Review of antibody Fv variants against an archaeal DUF2007 domain-containing protein

The starting design is an antibody Fv whose heavy and light chains both rest against the target, a DUF2007 domain-containing protein from Archaea. All structures and binding effects described here are computed, not measured in a laboratory.

Target sequence: MCGNKAAWQIVVDGVESIDLELVGQRIEAAGFEVGIRTRLAWTFSGSADLTLYPSGKLLVKTQDKELAAQIAQDHVNSWVGA

Starting design: VH: QVQLQESGPGLVKPSETLSLTCTVSGFSISSNNWHWVRQAPGKGLEWLGVIYSGERTIYNTPFTSRLTISVDTSKNQFSLKLSSVTAADTAVYYCARHGDSDGDHWGQGTLVTVSS VL: EIVLTQSPDFQSVTPKEKVTITCRASQSVSTVLHWYQQKPDQSPKLLIKHATTLVSGIPSRFSGSGSGTDFTLTINSLEAEDAATYYCQQRFIKPRTFGQGTKLEIK

This is the structural model for those sequences.
Amino acid sequence: MCGNKAAWQIVVDGVESIDLELVGQRIEAAGFEVGIRTRLAWTFSGSADLTLYPSGKLLVKTQDKELAAQIAQDHVNSWVGA
Amino acid sequence: QVQLQESGPGLVKPSETLSLTCTVSGFSISSNNWHWVRQAPGKGLEWLGVIYSGERTIYNTPFTSRLTISVDTSKNQFSLKLSSVTAADTAVYYCARHGDSDGDHWGQGTLVTVSS
Amino acid sequence: EIVLTQSPDFQSVTPKEKVTITCRASQSVSTVLHWYQQKPDQSPKLLIKHATTLVSGIPSRFSGSGSGTDFTLTINSLEAEDAATYYCQQRFIKPRTFGQGTKLEIK
Repeated sequence: MCGNKAAWQIVVDGVESIDLELVGQRIEAAGFEVGIRTRLAWTFSGSADLTLYPSGKLLVKTQDKELAAQIAQDHVNSWVGA
Repeated sequence: QVQLQESGPGLVKPSETLSLTCTVSGFSISSNNWHWVRQAPGKGLEWLGVIYSGERTIYNTPFTSRLTISVDTSKNQFSLKLSSVTAADTAVYYCARHGDSDGDHWGQGTLVTVSS
Repeated sequence: EIVLTQSPDFQSVTPKEKVTITCRASQSVSTVLHWYQQKPDQSPKLLIKHATTLVSGIPSRFSGSGSGTDFTLTINSLEAEDAATYYCQQRFIKPRTFGQGTKLEIK
């Protein structure tokens, strides 16, 4: 049986770059554990698995569509938009 | 001033369930990641599992059939239940929060002895 | 599961000497490797995060190096209070795993 990990791509309108350290710390404060931390990306483990890019794009790996939507809202409103 | 404190019985009979609670102060339980780690006497550290917000849990492979980690948000606590224990489960049990930017927080540990 | 193998298992060391402890991973963990110190009857204390980053409050005589599969913890001038057991831990993939430990004693 193939693993079926849906991936949701979250792009924040009007944002072309972010401070990875600052936004990453906000994601950690929301309960995620930091994994890989490089200038190219930060990864997180938590209610879903996440990858944060310097562009502000967030990749959300979960099969739970409602959770992905909630994370997208948090990202736009609280992590990037804070 | 984040503090974690383990509590529960120090003696458990074989085949019964080991049950521990970690009380957290200084952080909200619902917005963090919560780990259990154990250490048998004279042995190394063994990661047992984690619970995240949304109650997603990940358990170390040997424990997937016996371990349950859960959260009680009203008491700001998380807990461990390990079923069907044997003498091999005798250990100091630690609760912990593993942070990247704000460091690690560990309880002081509690010894649980599995004995008739 | 990623197995971490430390060397040596035990070392008796003279104060002021340089000590190195190695941790070898069974597969790459990138730089997501951390070092802990544990003294008798105490909980583990994080020393080094992400292979090389010294945790705030840890003495500068501690340093870490490596990436991929081979990592080293160094104590440049050993002090008596450094007698402890040291563990590496990977947080690259789950399950998170620890090395078997390296016990340092003072001669």

Numbering is sequential along each chain. Target E33, on a strand, is surrounded by hydrogen bonds from heavy H35 and Y52, packing from heavy N33 and a salt bridge from light R96. Further along that strand, light V32, F92 and H50 cover target G35 to R37. Heavy Y52 and R56, with light K94, meet the target stretch from S45 to D49. CDR-H3 lies against the helix bearing target Q25 and E28, and heavy S31 meets target G31 just beyond it.

Each candidate adds a mutation to the baseline, the best design up to that point, and is compared with it.

1. Heavy R56F sharply reduces predicted target engagement relative to the baseline. The arginine, in CDR-H2, hydrogen-bonds to the backbone of target G46, lies against S47 and forms a salt bridge with D49. Phenylalanine offers neither the charge nor a side-chain donor, which may explain the loss, but the variant cannot be placed reliably on the target.

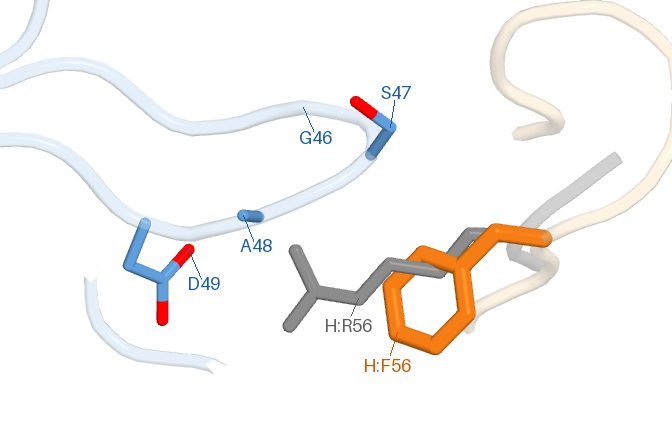
Heavy R56F overlaid on the baseline pose, with the old side chain in gray, the new one in orange and target G46 to D49 in blue. The close-ups each come from a single predicted structure, whose polar contacts are dashed; some don't hold up in repeat predictions, and the text doesn't count them.

2. Heavy R56G greatly weakens predicted affinity. Glycine removes the side chain that reaches target G46, S47 and D49, and again no dependable pose emerges. Since both a bulky and a minimal replacement fare badly, the loss of arginine's contacts is a likelier common cause than crowding.

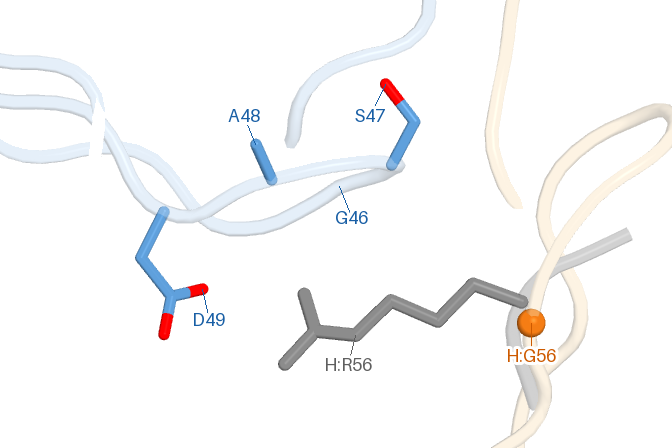
Heavy R56G overlaid on the baseline pose, beside target G46 to D49.

3. With light H50Q, the Fv is predicted to bind better. The CDR-L2 histidine rests against target R37, whereas glutamine hydrogen-bonds to the backbone of target G35. A flexible amide seems well suited to reaching an exposed backbone group on this strand. The mutation is carried forward.

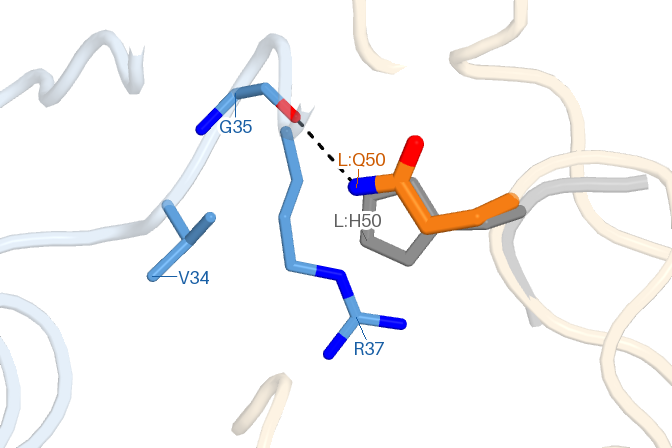
Light H50Q with target V34, G35 and R37.

4. Light T53E improves modelled engagement. The threonine, also in CDR-L2, has no consistent contact with the target, while glutamate forms a salt bridge with target R37. Added reach and negative charge probably put an idle position to use. The baseline now holds light H50Q and T53E.

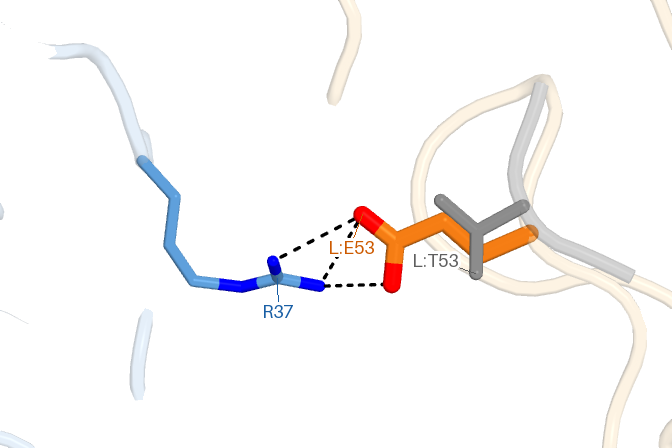
Light T53E with target R37.

5. Heavy N32T lowers expected affinity by a wide margin. This CDR-H1 asparagine only grazes target G31, and the threonine variant has no trustworthy placement. So slight a contact does not explain the result; a β-branched side chain may disturb the loop's shape.

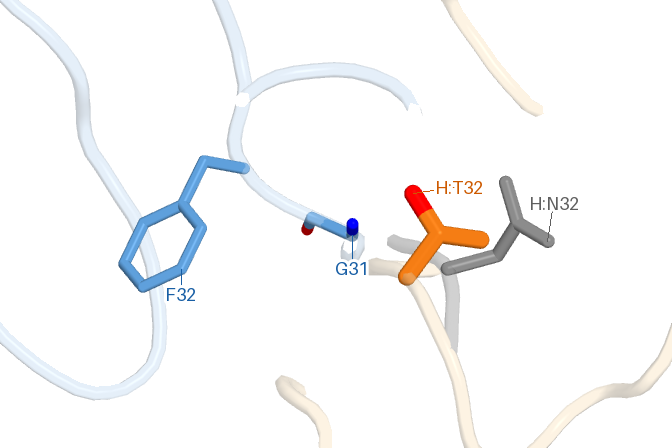
Heavy N32T overlaid on the baseline pose, near target G31 and F32.

6. For heavy H35F, computed binding is about the same. The histidine, at the end of CDR-H1, hydrogen-bonds to target E33, and phenylalanine packs against that residue instead. The bond appears dispensable, perhaps because the glutamate has other polar partners. The baseline keeps histidine.

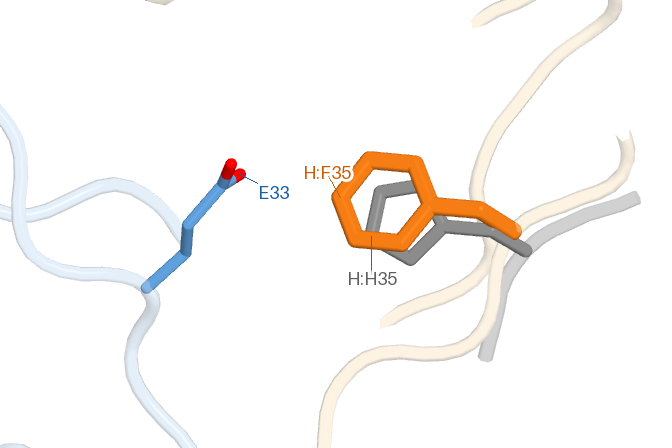
Heavy H35F with target E33.

7. Light V32Y leaves predicted engagement far below the baseline. The CDR-L1 valine sits against target G35 and I36. Tyrosine keeps the I36 contact and hydrogen-bonds to the backbone of target R37, but the packing against G35 goes, as does the bond from light Q50 to that residue. The ring is probably too large for this close approach to the strand.

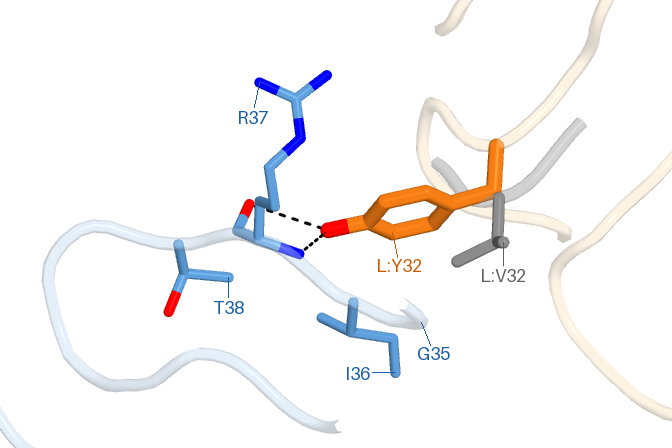
Light V32Y with target G35, I36, R37 and T38.

8. Heavy N32D severely weakens modelled affinity. Aspartate nearly matches asparagine in shape, yet a marginal contact with target G31 gives way to an uncertain pose for the whole Fv. Taken with the threonine result, this suggests that the neutral amide supports CDR-H1 internally, although the target contacts cannot show it.

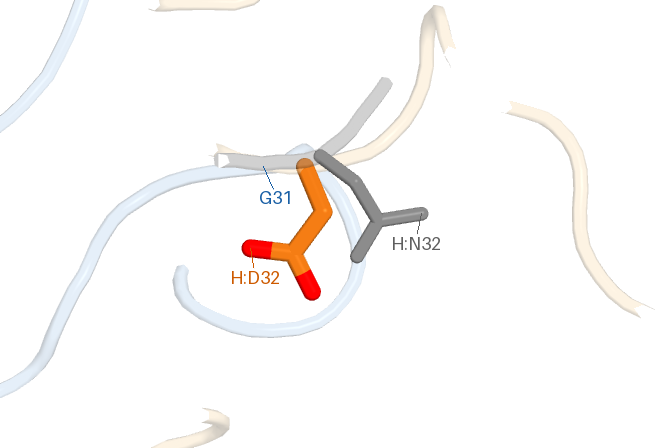
Heavy N32D overlaid on the baseline pose, near target G31.

9. The heavy S31F variant is expected to bind far worse. The CDR-H1 serine makes a backbone-to-backbone hydrogen bond with target G31, and the variant's contacts cannot be assigned with confidence. Phenylalanine has the same backbone groups, so the difficulty may be fitting a ring where the main chains come so close.

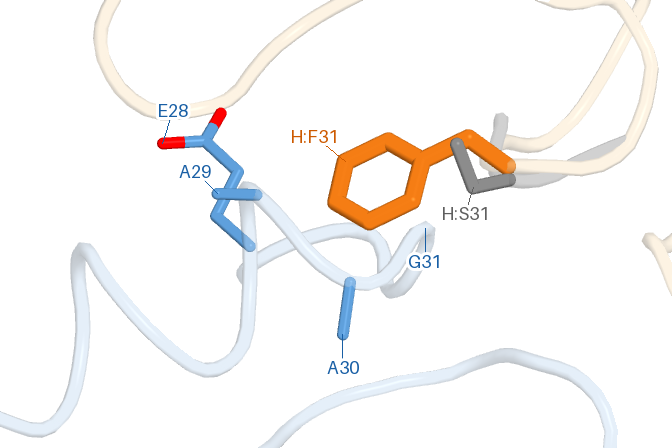
Heavy S31F overlaid on the baseline pose, beside target E28 to G31.

10. Heavy Y52E greatly reduces computed engagement. The CDR-H2 tyrosine hydrogen-bonds to target E33 and packs across E33, S45 and G46. The glutamate variant finds no convincing pose. It gives up the aromatic surface and would bring a negative charge near target E33, and either could contribute.

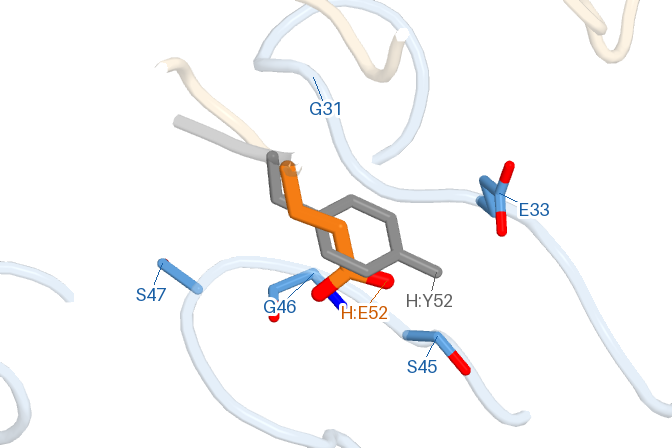
Heavy Y52E overlaid on the baseline pose, with target E33, S45 and G46.

11. Light V32S weakens predicted affinity. Serine trades valine's packing against target G35 and I36 for a hydrogen bond to the G35 backbone. As with tyrosine, a new polar contact apparently fails to make up for the fit of a compact hydrophobic side chain.

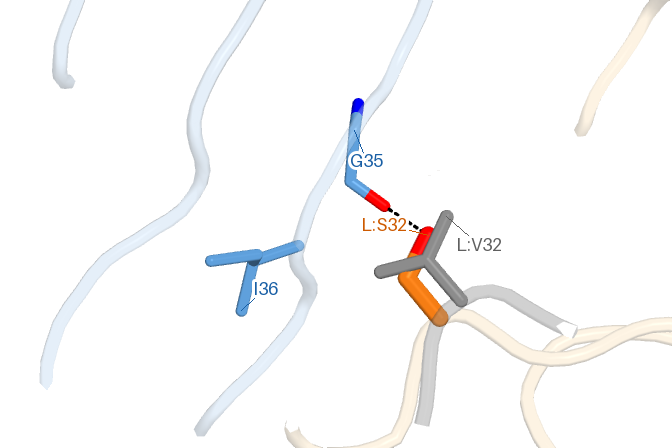
Light V32S with target G35 and I36.

12. With heavy S101N, modelled binding is essentially unchanged. The CDR-H3 serine hydrogen-bonds to target E28 through both backbone and side chain. Asparagine retains the backbone bond but turns its side chain to target Q25, packing against it and hydrogen-bonding to it. This looks like an even exchange along the helix, and serine stays.

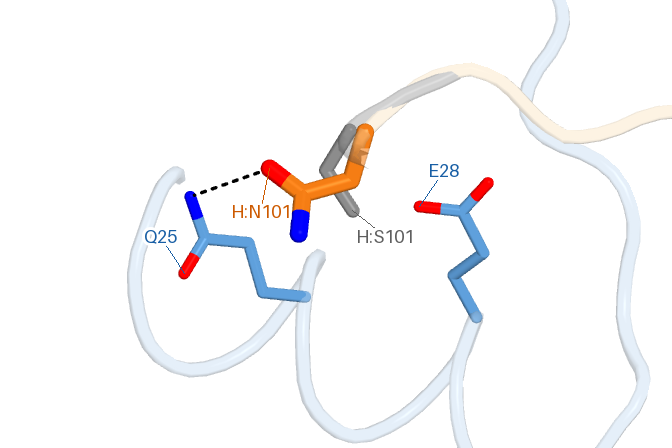
Heavy S101N with target Q25 and E28.

13. Light E53Y reduces expected engagement. Glutamate's salt bridge with target R37 is replaced by a glancing contact. Tyrosine can stack against arginine but hardly does so here, which supports the inference that this position benefits from charge more than size.

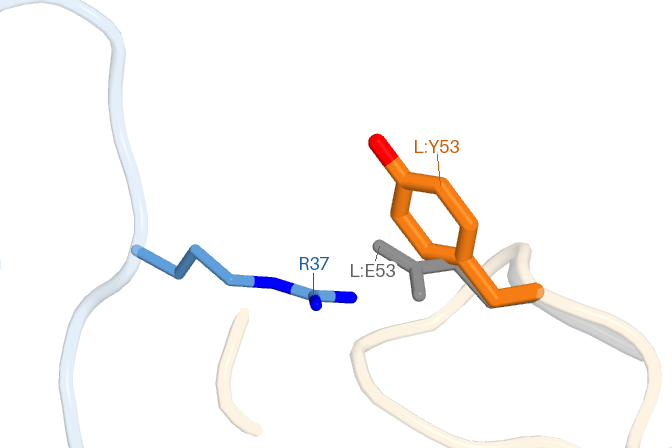
Light E53Y with target R37.

14. Light P95I causes a large drop in computed affinity. The CDR-L3 proline makes no sustained target contact, and the variant's position on the target is unresolved, so contacts give no explanation. Proline restricts the backbone and may hold the turn that presents its neighbors, light K94 and R96.

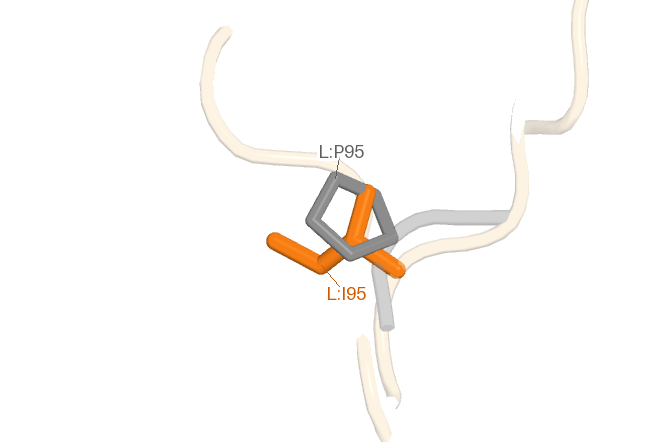
Light P95I overlaid on the baseline pose, with no target residue close enough to draw.

15. For heavy Y52L, the prediction is far poorer binding. Leucine still touches target G46 but loses tyrosine's hydrogen bond to E33 and its packing against E33 and S45. Heavy R56 also loses its packing against target S47. Hydrophobicity alone seems insufficient, though neither replacement separates the value of the ring from that of the hydroxyl.

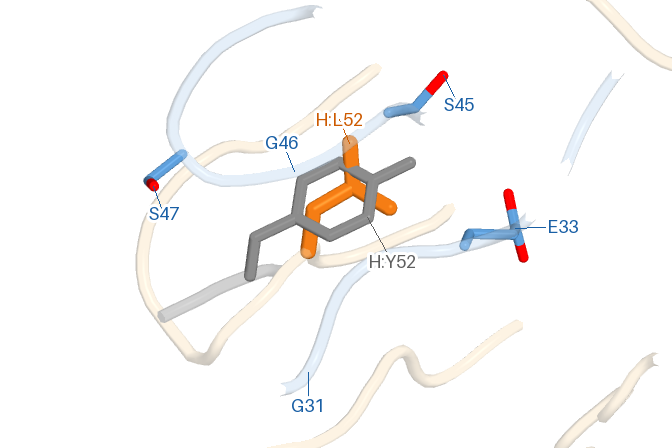
Heavy Y52L with target E33, S45, G46 and S47.

16. Heavy D100A gives predicted engagement comparable to the baseline. The CDR-H3 aspartate has a backbone hydrogen bond to target E28, packs against V34 and R37, and forms a salt bridge with R37; alanine merely brushes E28. Heavy S101 also loses its bonds to target E28. In return, heavy N33 gains a hydrogen bond to the backbone of target G31, and acidic heavy D102 is no longer close to target E28. The new bond and eased repulsion may offset the losses. Aspartate is retained.

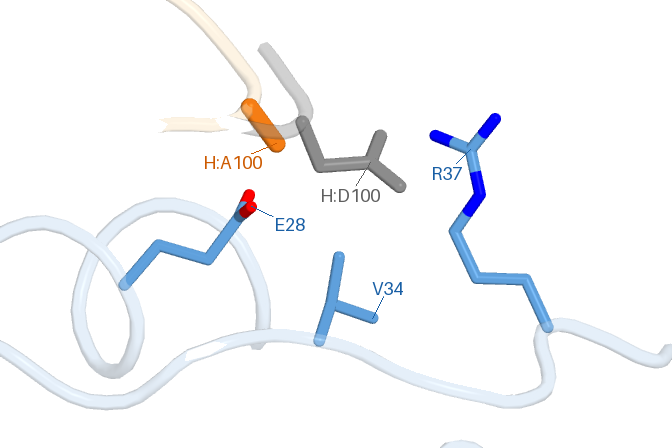
Heavy D100A with target E28, V34 and R37.

17. Light R96K improves predicted affinity. Both side chains form a salt bridge from CDR-L3 to target E33, and the hydrogen bond from heavy H35 to that glutamate is lost. These contacts do not account for the gain, although lysine's smaller charged group may fit the crowded site more easily. The mutation joins the baseline.

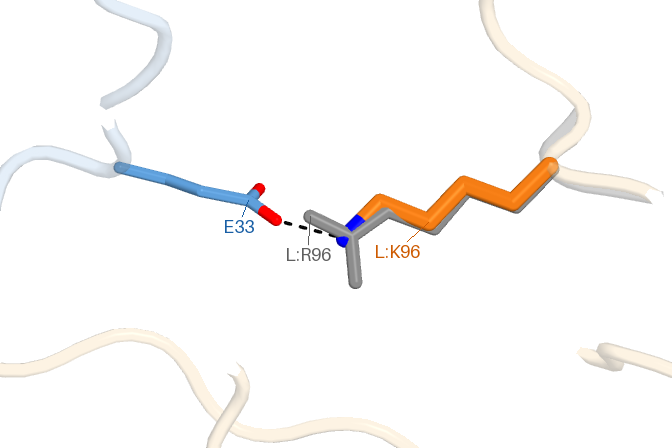
Light R96K with target E33.

18. The heavy R56Y variant is modelled to bind worse. Tyrosine lies against target G46 and S47 but lacks arginine's hydrogen bond to the G46 backbone and its salt bridge with D49. A positive charge near target K5 is removed, heavy H35 regains its bond to target E33, and heavy Y52 gains packing there. These changes apparently do not repay the missing polar contacts, and arginine stays.

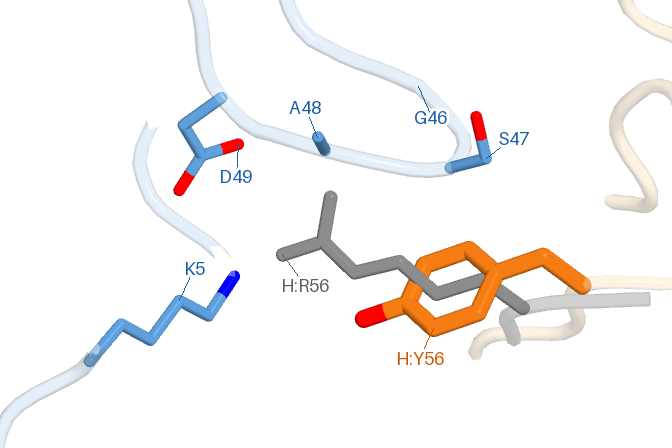
Heavy R56Y with target K5 and G46 to D49.

The best design overall is candidate 17, which carries light H50Q, T53E and R96K with an unchanged heavy chain. It is predicted to bind far better than the starting design, and its interface is modelled with confidence.

Final design: VH: QVQLQESGPGLVKPSETLSLTCTVSGFSISSNNWHWVRQAPGKGLEWLGVIYSGERTIYNTPFTSRLTISVDTSKNQFSLKLSSVTAADTAVYYCARHGDSDGDHWGQGTLVTVSS VL: EIVLTQSPDFQSVTPKEKVTITCRASQSVSTVLHWYQQKPDQSPKLLIKQATELVSGIPSRFSGSGSGTDFTLTINSLEAEDAATYYCQQRFIKPKTFGQGTKLEIK

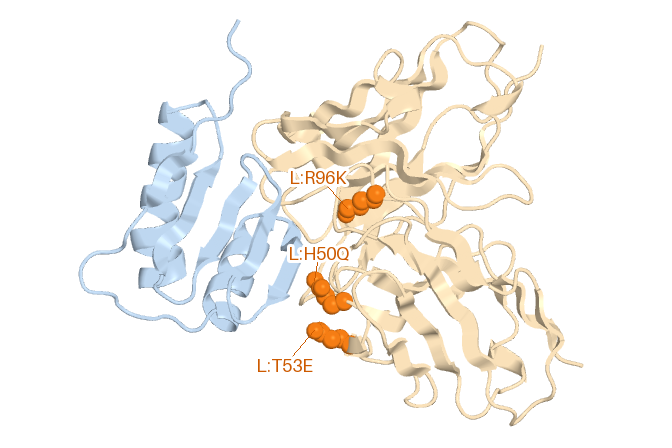
The whole final complex, with the target in pale blue, the binder in pale orange and side chains that differ from the start as orange spheres.

The predictions favor a binder that matches the charges along the target strand from E33 to R37 and fits closely in between. At target E33, they favor tyrosine at heavy 52 and lysine over arginine at light 96; light K94 also forms a salt bridge there in the final design. Further along, they favor a compact hydrophobe at light 32 against target G35 and I36, an amide at light 50 for the G35 backbone, and an acid at light 53 for target R37. The target stretch from G46 to D49 is best served by arginine at heavy 56.

There appears to be latitude at heavy 35, 100 and 101, although each has only one tested replacement. The predictions argue against bulky rings at heavy 31 or light 32, against an acid or an aliphatic side chain at heavy 52, and against exchanging the packing of light V32 for a hydrogen bond. They also favor keeping heavy N32 and light P95, which have little or no target contact but may shape the loops that do.